The surface that the binder covers on this bacterial PadR-like family transcriptional regulator is built mainly from two helices and the loops beside them. Tyrosines, glycines, an isoleucine and a proline make up its largely apolar centre, and charged side chains line its rim. The binder is a helical minibinder of 63 residues.

Target sequence: MRTVDFHILLSLLDHQRHGYGIIKEVEAMTSGDVRMGPGTLYGSIKRLINLGLIIESKKRPSAKDDDERRRCYYRVTAAGIKATRAECERLQSLLEIARVKKGPEFTSMVGVG

Starting binder sequence: GNEEISEEDEKELIALKRNFAFWSQRFMRAEREGKSEGEVMKLFDKTKEAYNRLDDFVEKINQ

This is the structural model for those sequences.
Amino acid sequence: MRTVDFHILLSLLDHQRHGYGIIKEVEAMTSGDVRMGPGTLYGSIKRLINLGLIIESKKRPSAKDDDERRRCYYRVTAAGIKATRAECERLQSLLEIARVKKGPEFTSMVGVG
Amino acid sequence: GNEEISEEDEKELIALKRNFAFWSQRFMRAEREGKSEGEVMKLFDKTKEAYNRLDDFVEKINQ
């Protein structure tokens, strides 16, 4: 899975977000390491919709003004949840390989098996 | 695949790319400078409009 696609899917696991909300959540999840530009964001959104992993949502959160009501929100599909879980499992397997080769402290993950 | 495009289509593509870059840069600058969420969101909405116009045109010329 492309890293940007995985970040967007992760950002949508808890609730739907509009495009700017996705950018901010990915930045927060990665402690500022990932700051998507709009072109990267919408290129990925188009790809994820074409793959059936996210959809545009007709329902919006409680909006404070008309601008928020008109914004397009995205939500993860059942297929998107499944794909996100599979990518998490793939990454966990790679993490375990690294730990087997260099020792459990290689990745600095505390309390993760 | 690659499609041959007219000189007119090339000029329009360049103009749409420049318009998208204009709004994208203003959005990212406003974000970097800590402008209000309302100001940043309005610039983001303009950037989305510019992206959609560019993407729609690219789809059209690739048909």

All structures and binding effects described here are computed, and would need experiments to confirm them.

At the outset, the binder's first helix lays F20, F27 and M28 around target P38, while its E31 pairs with target K24. On the second helix, binder F44 sits in the middle of the apolar patch, with V40 and M41 against target Y20, and K48 and Y51 against target Y42. Salt bridges join binder D45 to target R71, and binder D55 and E59 to target K46. Each round modifies the baseline, meaning the best design so far, and is judged against it.

In the first round, the model suggests that D45→E leaves affinity for the target lower than before. The binder's aspartate forms a salt bridge with target R71, whereas glutamate only grazes that arginine. Since the charge is unchanged, the extra methylene probably carries the carboxylate out of position. The starting design remains the baseline.

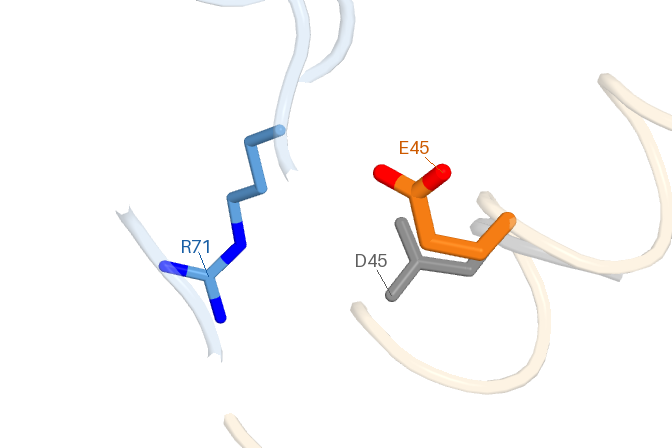
Binder D45→E beside target R71, with the old side chain in gray, the new one in orange and the target residue in blue. Throughout, dashed lines are the polar contacts of just the one model drawn; the text counts only contacts that most of the models share.

The binder bearing D55→N is predicted to engage the target about as tightly as the baseline does. Asparagine replaces the salt bridge to target K46 with a hydrogen bond. Binder E59 also loses its bridge to that lysine, and binder M41 parts from target H18. A neutral polar partner for the lysine appears sufficient, but with nothing gained, D55 stays.

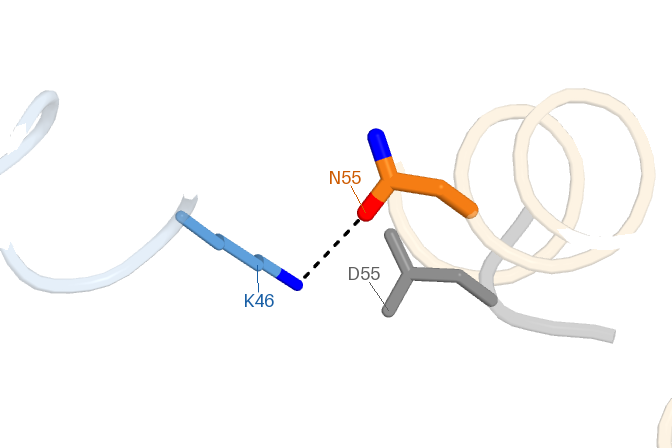
Binder D55→N next to target K46.

The substitution F44→G, in the middle of the second helix, greatly weakens predicted binding. The phenylalanine ring lies among target G19, Y20, I23, P38, L41 and Y42, and without it the binder cannot be placed reliably. Glycine presumably leaves a void at the centre of the interface, and its flexibility may also loosen the helix.

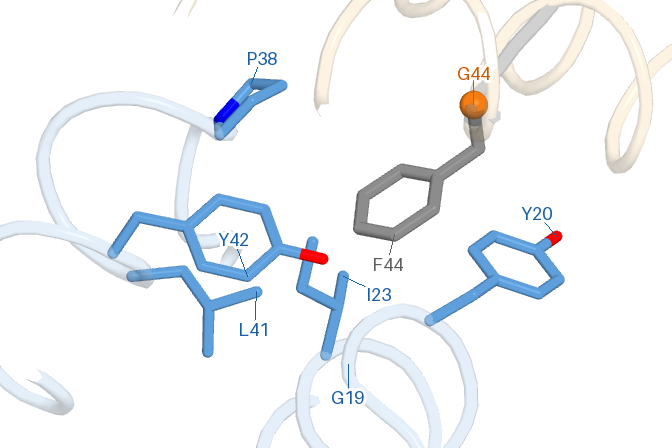
Binder F44→G, laid onto the earlier design's pose, among target G19, Y20, I23, P38, L41 and Y42.

Round four introduces F20→T/E59→Y, which leaves modelled affinity far lower than before. In the baseline, binder F20 covers target P38 and G39, and binder E59 pairs with target K46. The variant finds no dependable binding arrangement, so its contacts cannot be read. An apolar ring and a charge disappear together, and this round cannot divide the cost between them.

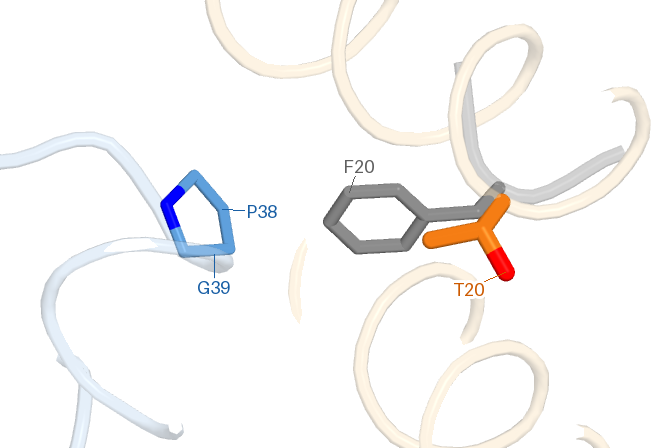
Binder F20→T near target P38 and G39.

With T47→A, the binder is expected to hold the target about as tightly as the baseline does. Threonine and alanine both rest against target P38, which suggests that a methyl group is enough here and that the hydroxyl adds little. The baseline is unchanged.

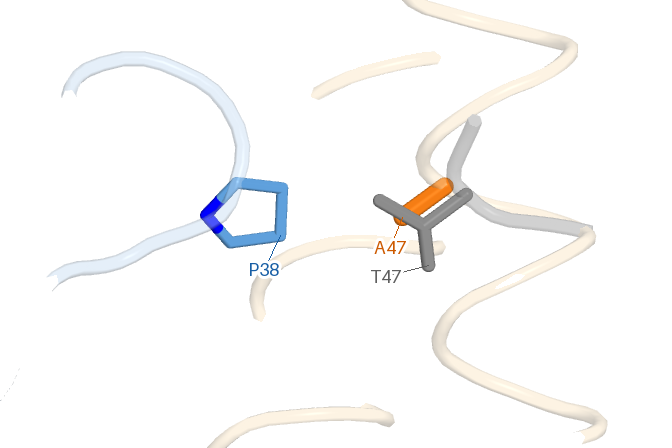
Binder T47→A beside target P38.

The pair E31→M/K48→I, one on each binder helix, weakens computed binding. Methionine gives up the salt bridge to target K24 and lies against target Y20 and I23, while isoleucine keeps the lysine's contact with target Y42. Nearby, binder M28 reaches target G37, and binder F44 loses touch with target I23. The new packing may disturb the old, but either substitution could be responsible, and neither is kept.

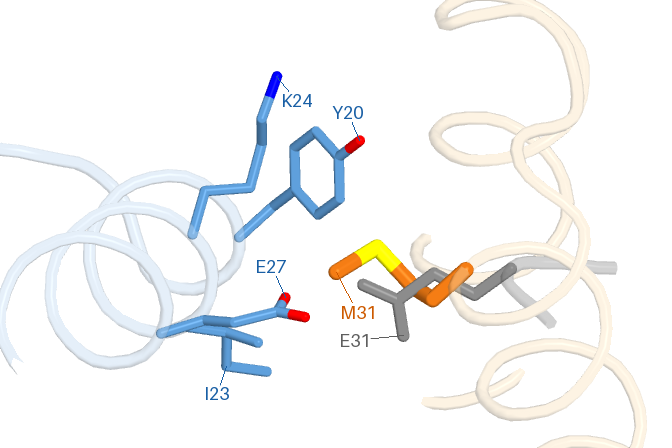
Binder E31→M with target Y20, I23, K24 and E27.

In round seven, the model suggests that T47→A/Y51→W raises affinity for the target. Alanine still meets target P38, and binder S24 now touches that proline too. Where the tyrosine lies against target Y42, the broader indole of tryptophan spans both Y42 and K46. Because T47→A alone makes little difference, the gain probably comes from W51, whose flat face suits an aromatic neighbour and the hydrocarbon stem of a lysine. Both substitutions enter the baseline.

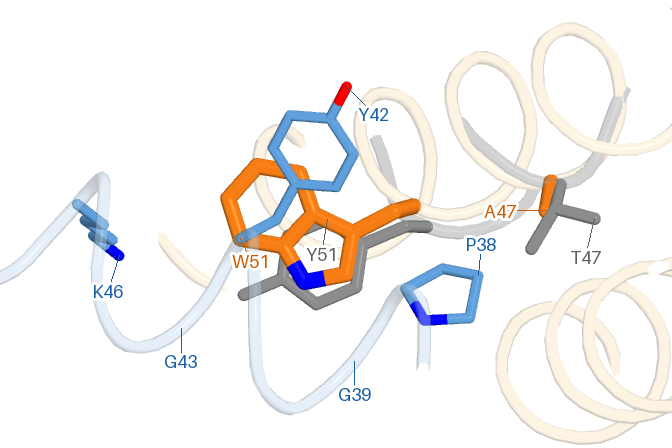
Binder T47→A/Y51→W with target P38, G39, Y42, G43 and K46.

The binder bearing F44→W is predicted to engage the target far less tightly than this new baseline does. Tryptophan touches the same target residues as phenylalanine and adds a hydrogen bond to target Y42. Binder E31 also gains one to target Y20, but binder F27 loses its contact with target I23. The likely trouble is crowding: an oversized ring can make plausible contacts while displacing its neighbours.

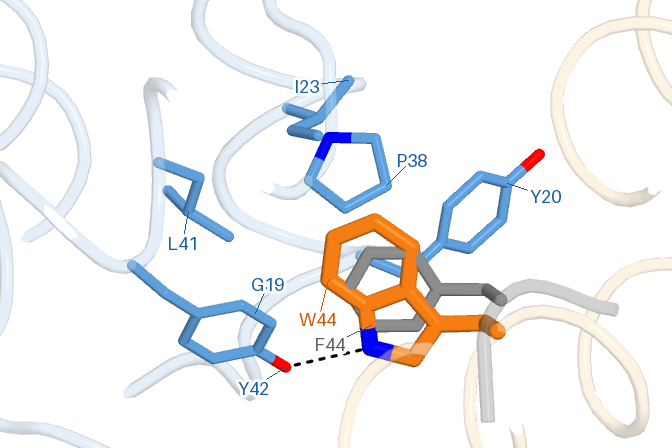
Binder F44→W among target G19, Y20, I23, P38, L41 and Y42.

An exchange of acid for amide, D45→Q, weakens predicted binding. Glutamine lies against target R69 and forms no salt bridge with target R71, which also loses its contact with binder M41. Taken with the glutamate result, this suggests that the arginine is best served by a short side chain carrying a negative charge.

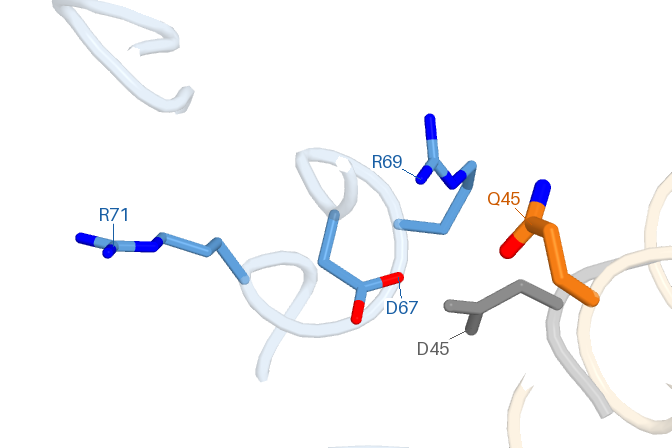
Binder D45→Q near target D67, R69 and R71.

Round ten brings S24→N, and computed affinity falls below that of the baseline. The binder's serine fits against target P38, whereas asparagine scarcely brushes it. Although binder E31 gains a hydrogen bond to target Y20, binder F20 lifts off target P38 and G39, and binder F27 off target I23. The larger amide seems to unsettle the seating of the first helix, and serine is retained.

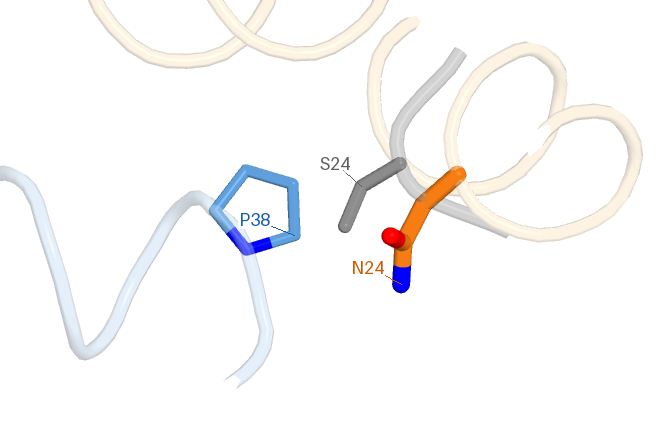
Binder S24→N beside target P38.

Carrying E31→L, the binder is expected to engage the target about as tightly as the baseline does. Glutamate is attracted to target K24 but also sits near the like charge of target E27. Leucine sheds both interactions and meets target R35, while binder M28 reaches target M36. These losses and gains may roughly cancel, and the substitution is not carried forward.

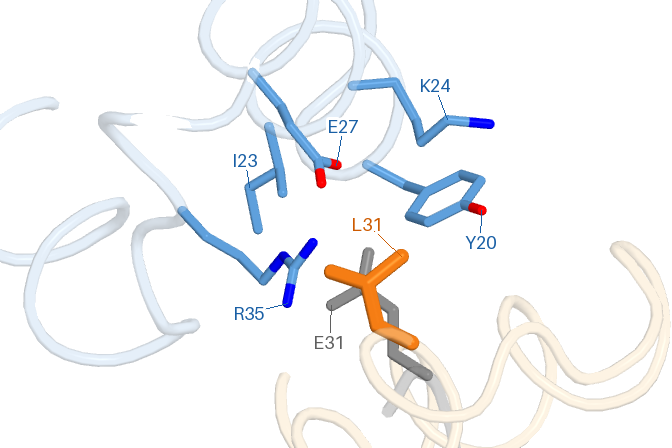
Binder E31→L with target Y20, I23, K24, E27 and R35.

The double substitution S24→M/E31→I in the first helix sharply weakens modelled binding. No trustworthy complex emerges to show what replaces the serine's contact with target P38 or the glutamate's bridge to target K24. Since binder position 31 tolerates leucine and position 24 fares poorly with asparagine, the bulk of methionine is the likelier cause, though isoleucine is not tested alone.

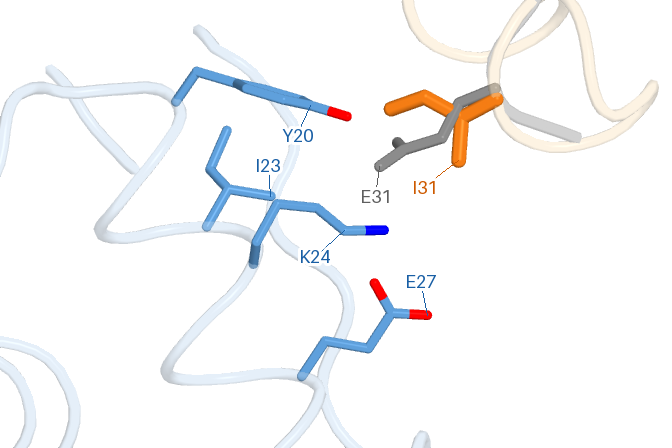
Binder E31→I, laid onto the earlier design's pose, with target Y20, I23, K24 and E27.

In round thirteen, the model indicates that K48→H leaves affinity higher than before. Lysine simply lies along target Y42, while histidine both rests against it and forms a hydrogen bond to it. Binder M28 also picks up contact with target P38. A compact polar ring plausibly suits tyrosine, which offers an aromatic face as well as a hydroxyl. H48 joins A47 and W51 in the baseline.

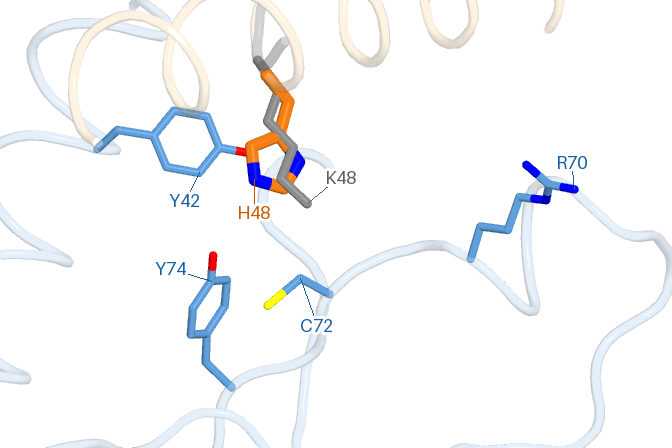
Binder K48→H with target Y42, R70, C72 and Y74.

The binder bearing F20→R is computed to hold the target far less tightly than the baseline does. Phenylalanine covers target P38 and G39, but arginine finds no lasting partner. Binder S24, F27 and M28 lose their respective contacts with target P38, I23 and G37. New contacts from binder W51 to target G39 and from binder N52 to target Y42, including a hydrogen bond, do not compensate. Proline and glycine offer no countercharge, and apparently favor an apolar cover.

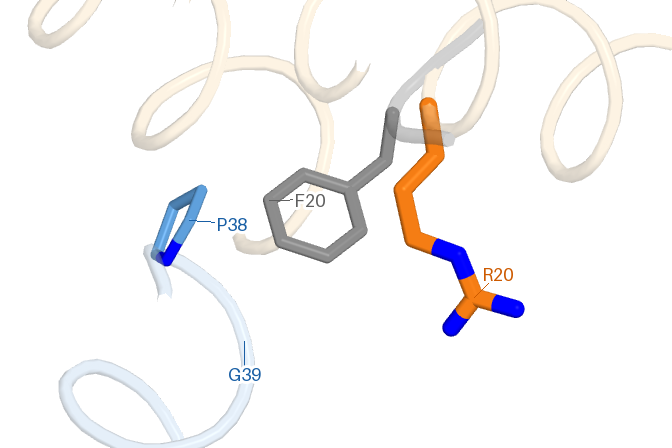
Binder F20→R near target P38 and G39.

The combination F20→V/S24→F, which moves the aromatic ring one turn along the first helix, greatly weakens predicted binding. Both original residues touch target P38, and the variant has no convincing placement on the target. Valine may be too short to cover the proline, or phenylalanine too large for the serine's place, and the two effects cannot be separated.

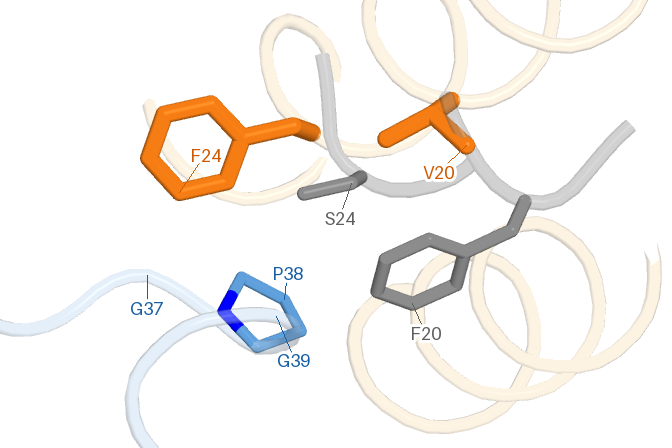
Binder F20→V/S24→F with target G37, P38 and G39.

In round sixteen, K42→R leaves modelled affinity about where it was. Neither lysine nor arginine at this position on the binder's second helix makes a persistent contact with the target, and the charge is conserved, so the interface presumably registers little change. The lysine stays.

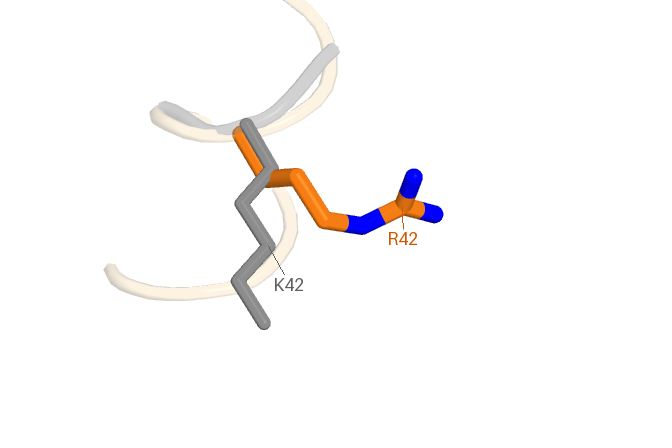
Binder K42→R, with no target residue close enough to be drawn.

With F44→L, the binder is predicted to engage the target more tightly than the baseline does. Leucine keeps contact with target Y20, I23, P38 and Y42 but no longer reaches G19 or L41. Binder E37 now meets target Y20, and binder M41 meets target H18. Meanwhile binder M28 leaves target G37 and P38, and binder H48 loses its hydrogen bond to target Y42.

The contacts alone do not explain the gain. Read alongside glycine and tryptophan, however, the result suggests a hollow that needs filling but has limited room, where leucine may let the helix settle more comfortably. L44 passes into the baseline.

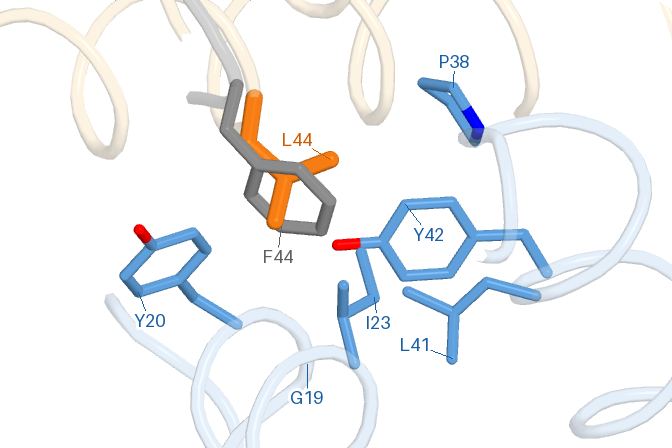
Binder F44→L among target G19, Y20, I23, P38, L41 and Y42.

The same exchange on the first helix, F27→L, greatly weakens computed binding. Phenylalanine stretches across target Y20, I23 and P38, whereas leucine reaches only the proline. Binder S24 also loses target P38, and moving binder E31 away from the like charge of target E27 does not make up for it. This position seems to need the ring's reach to link the two target helices.

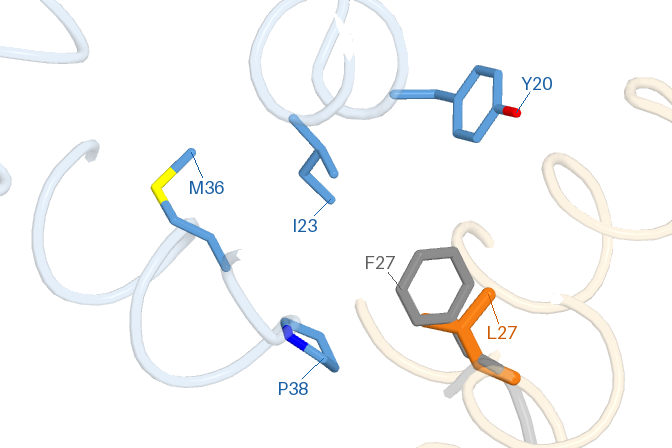
Binder F27→L with target Y20, I23, M36 and P38.

In round nineteen, the model suggests that D55→E leaves affinity essentially unchanged. Glutamate preserves both the packing and the salt bridge with target K46, although binder W51 loses touch with that lysine. Binder M28 gains contact with target P38, and binder H48 with target C72. The flexible lysine can probably adjust to either length of acid, and D55 is retained.

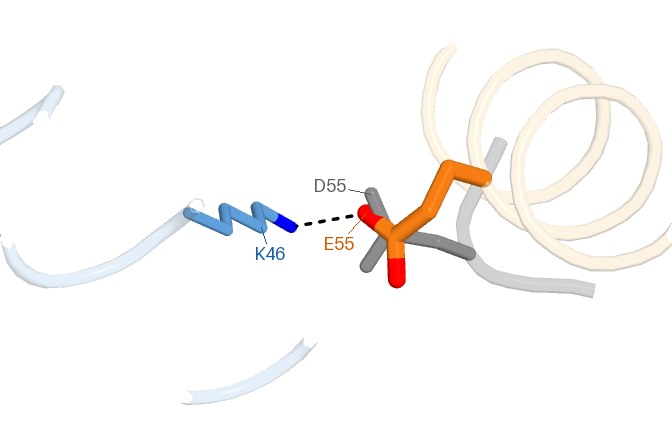
Binder D55→E next to target K46.

The best design overall carries F44→L/T47→A/K48→H/Y51→W. It is predicted to bind far better than the starting design, and its interface is modelled with confidence.

Final binder sequence: GNEEISEEDEKELIALKRNFAFWSQRFMRAEREGKSEGEVMKLLDKAHEAWNRLDDFVEKINQ

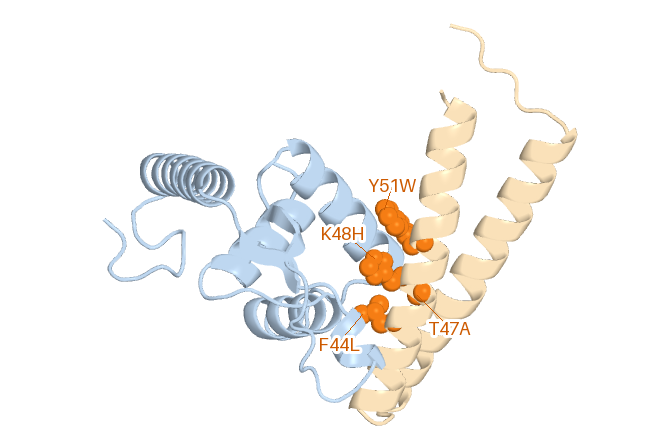
The whole final complex, with the target in pale blue, the binder in pale orange and the side chains that differ from the start as orange spheres.

For this target, the predictions favor a closely fitted apolar cover over its Y20, I23, P38 and Y42. On the binder's first helix, that means phenylalanines at positions 20 and 27 with a small serine between them at 24. On the second helix, leucine is the best of the residues tried at the central position 44, and alanine suffices at 47. Histidine at binder position 48 and tryptophan at 51 supply rings for target Y42, with the tryptophan extending to target G43 and K46.

At the rim, the predictions favor aspartate at binder position 45, opposite target R71, over a longer acid or amide. They are more permissive elsewhere on the binder, accepting asparagine or glutamate at 55, leucine at 31 and arginine at the noncontacting position 42. The changes they disfavor are emptying or overfilling position 44, enlarging 24, putting a charged chain such as arginine at 20, and shortening the reach of 27. On this surface, predicted affinity seems to depend more on how well each side chain fits than on how many contacts it adds.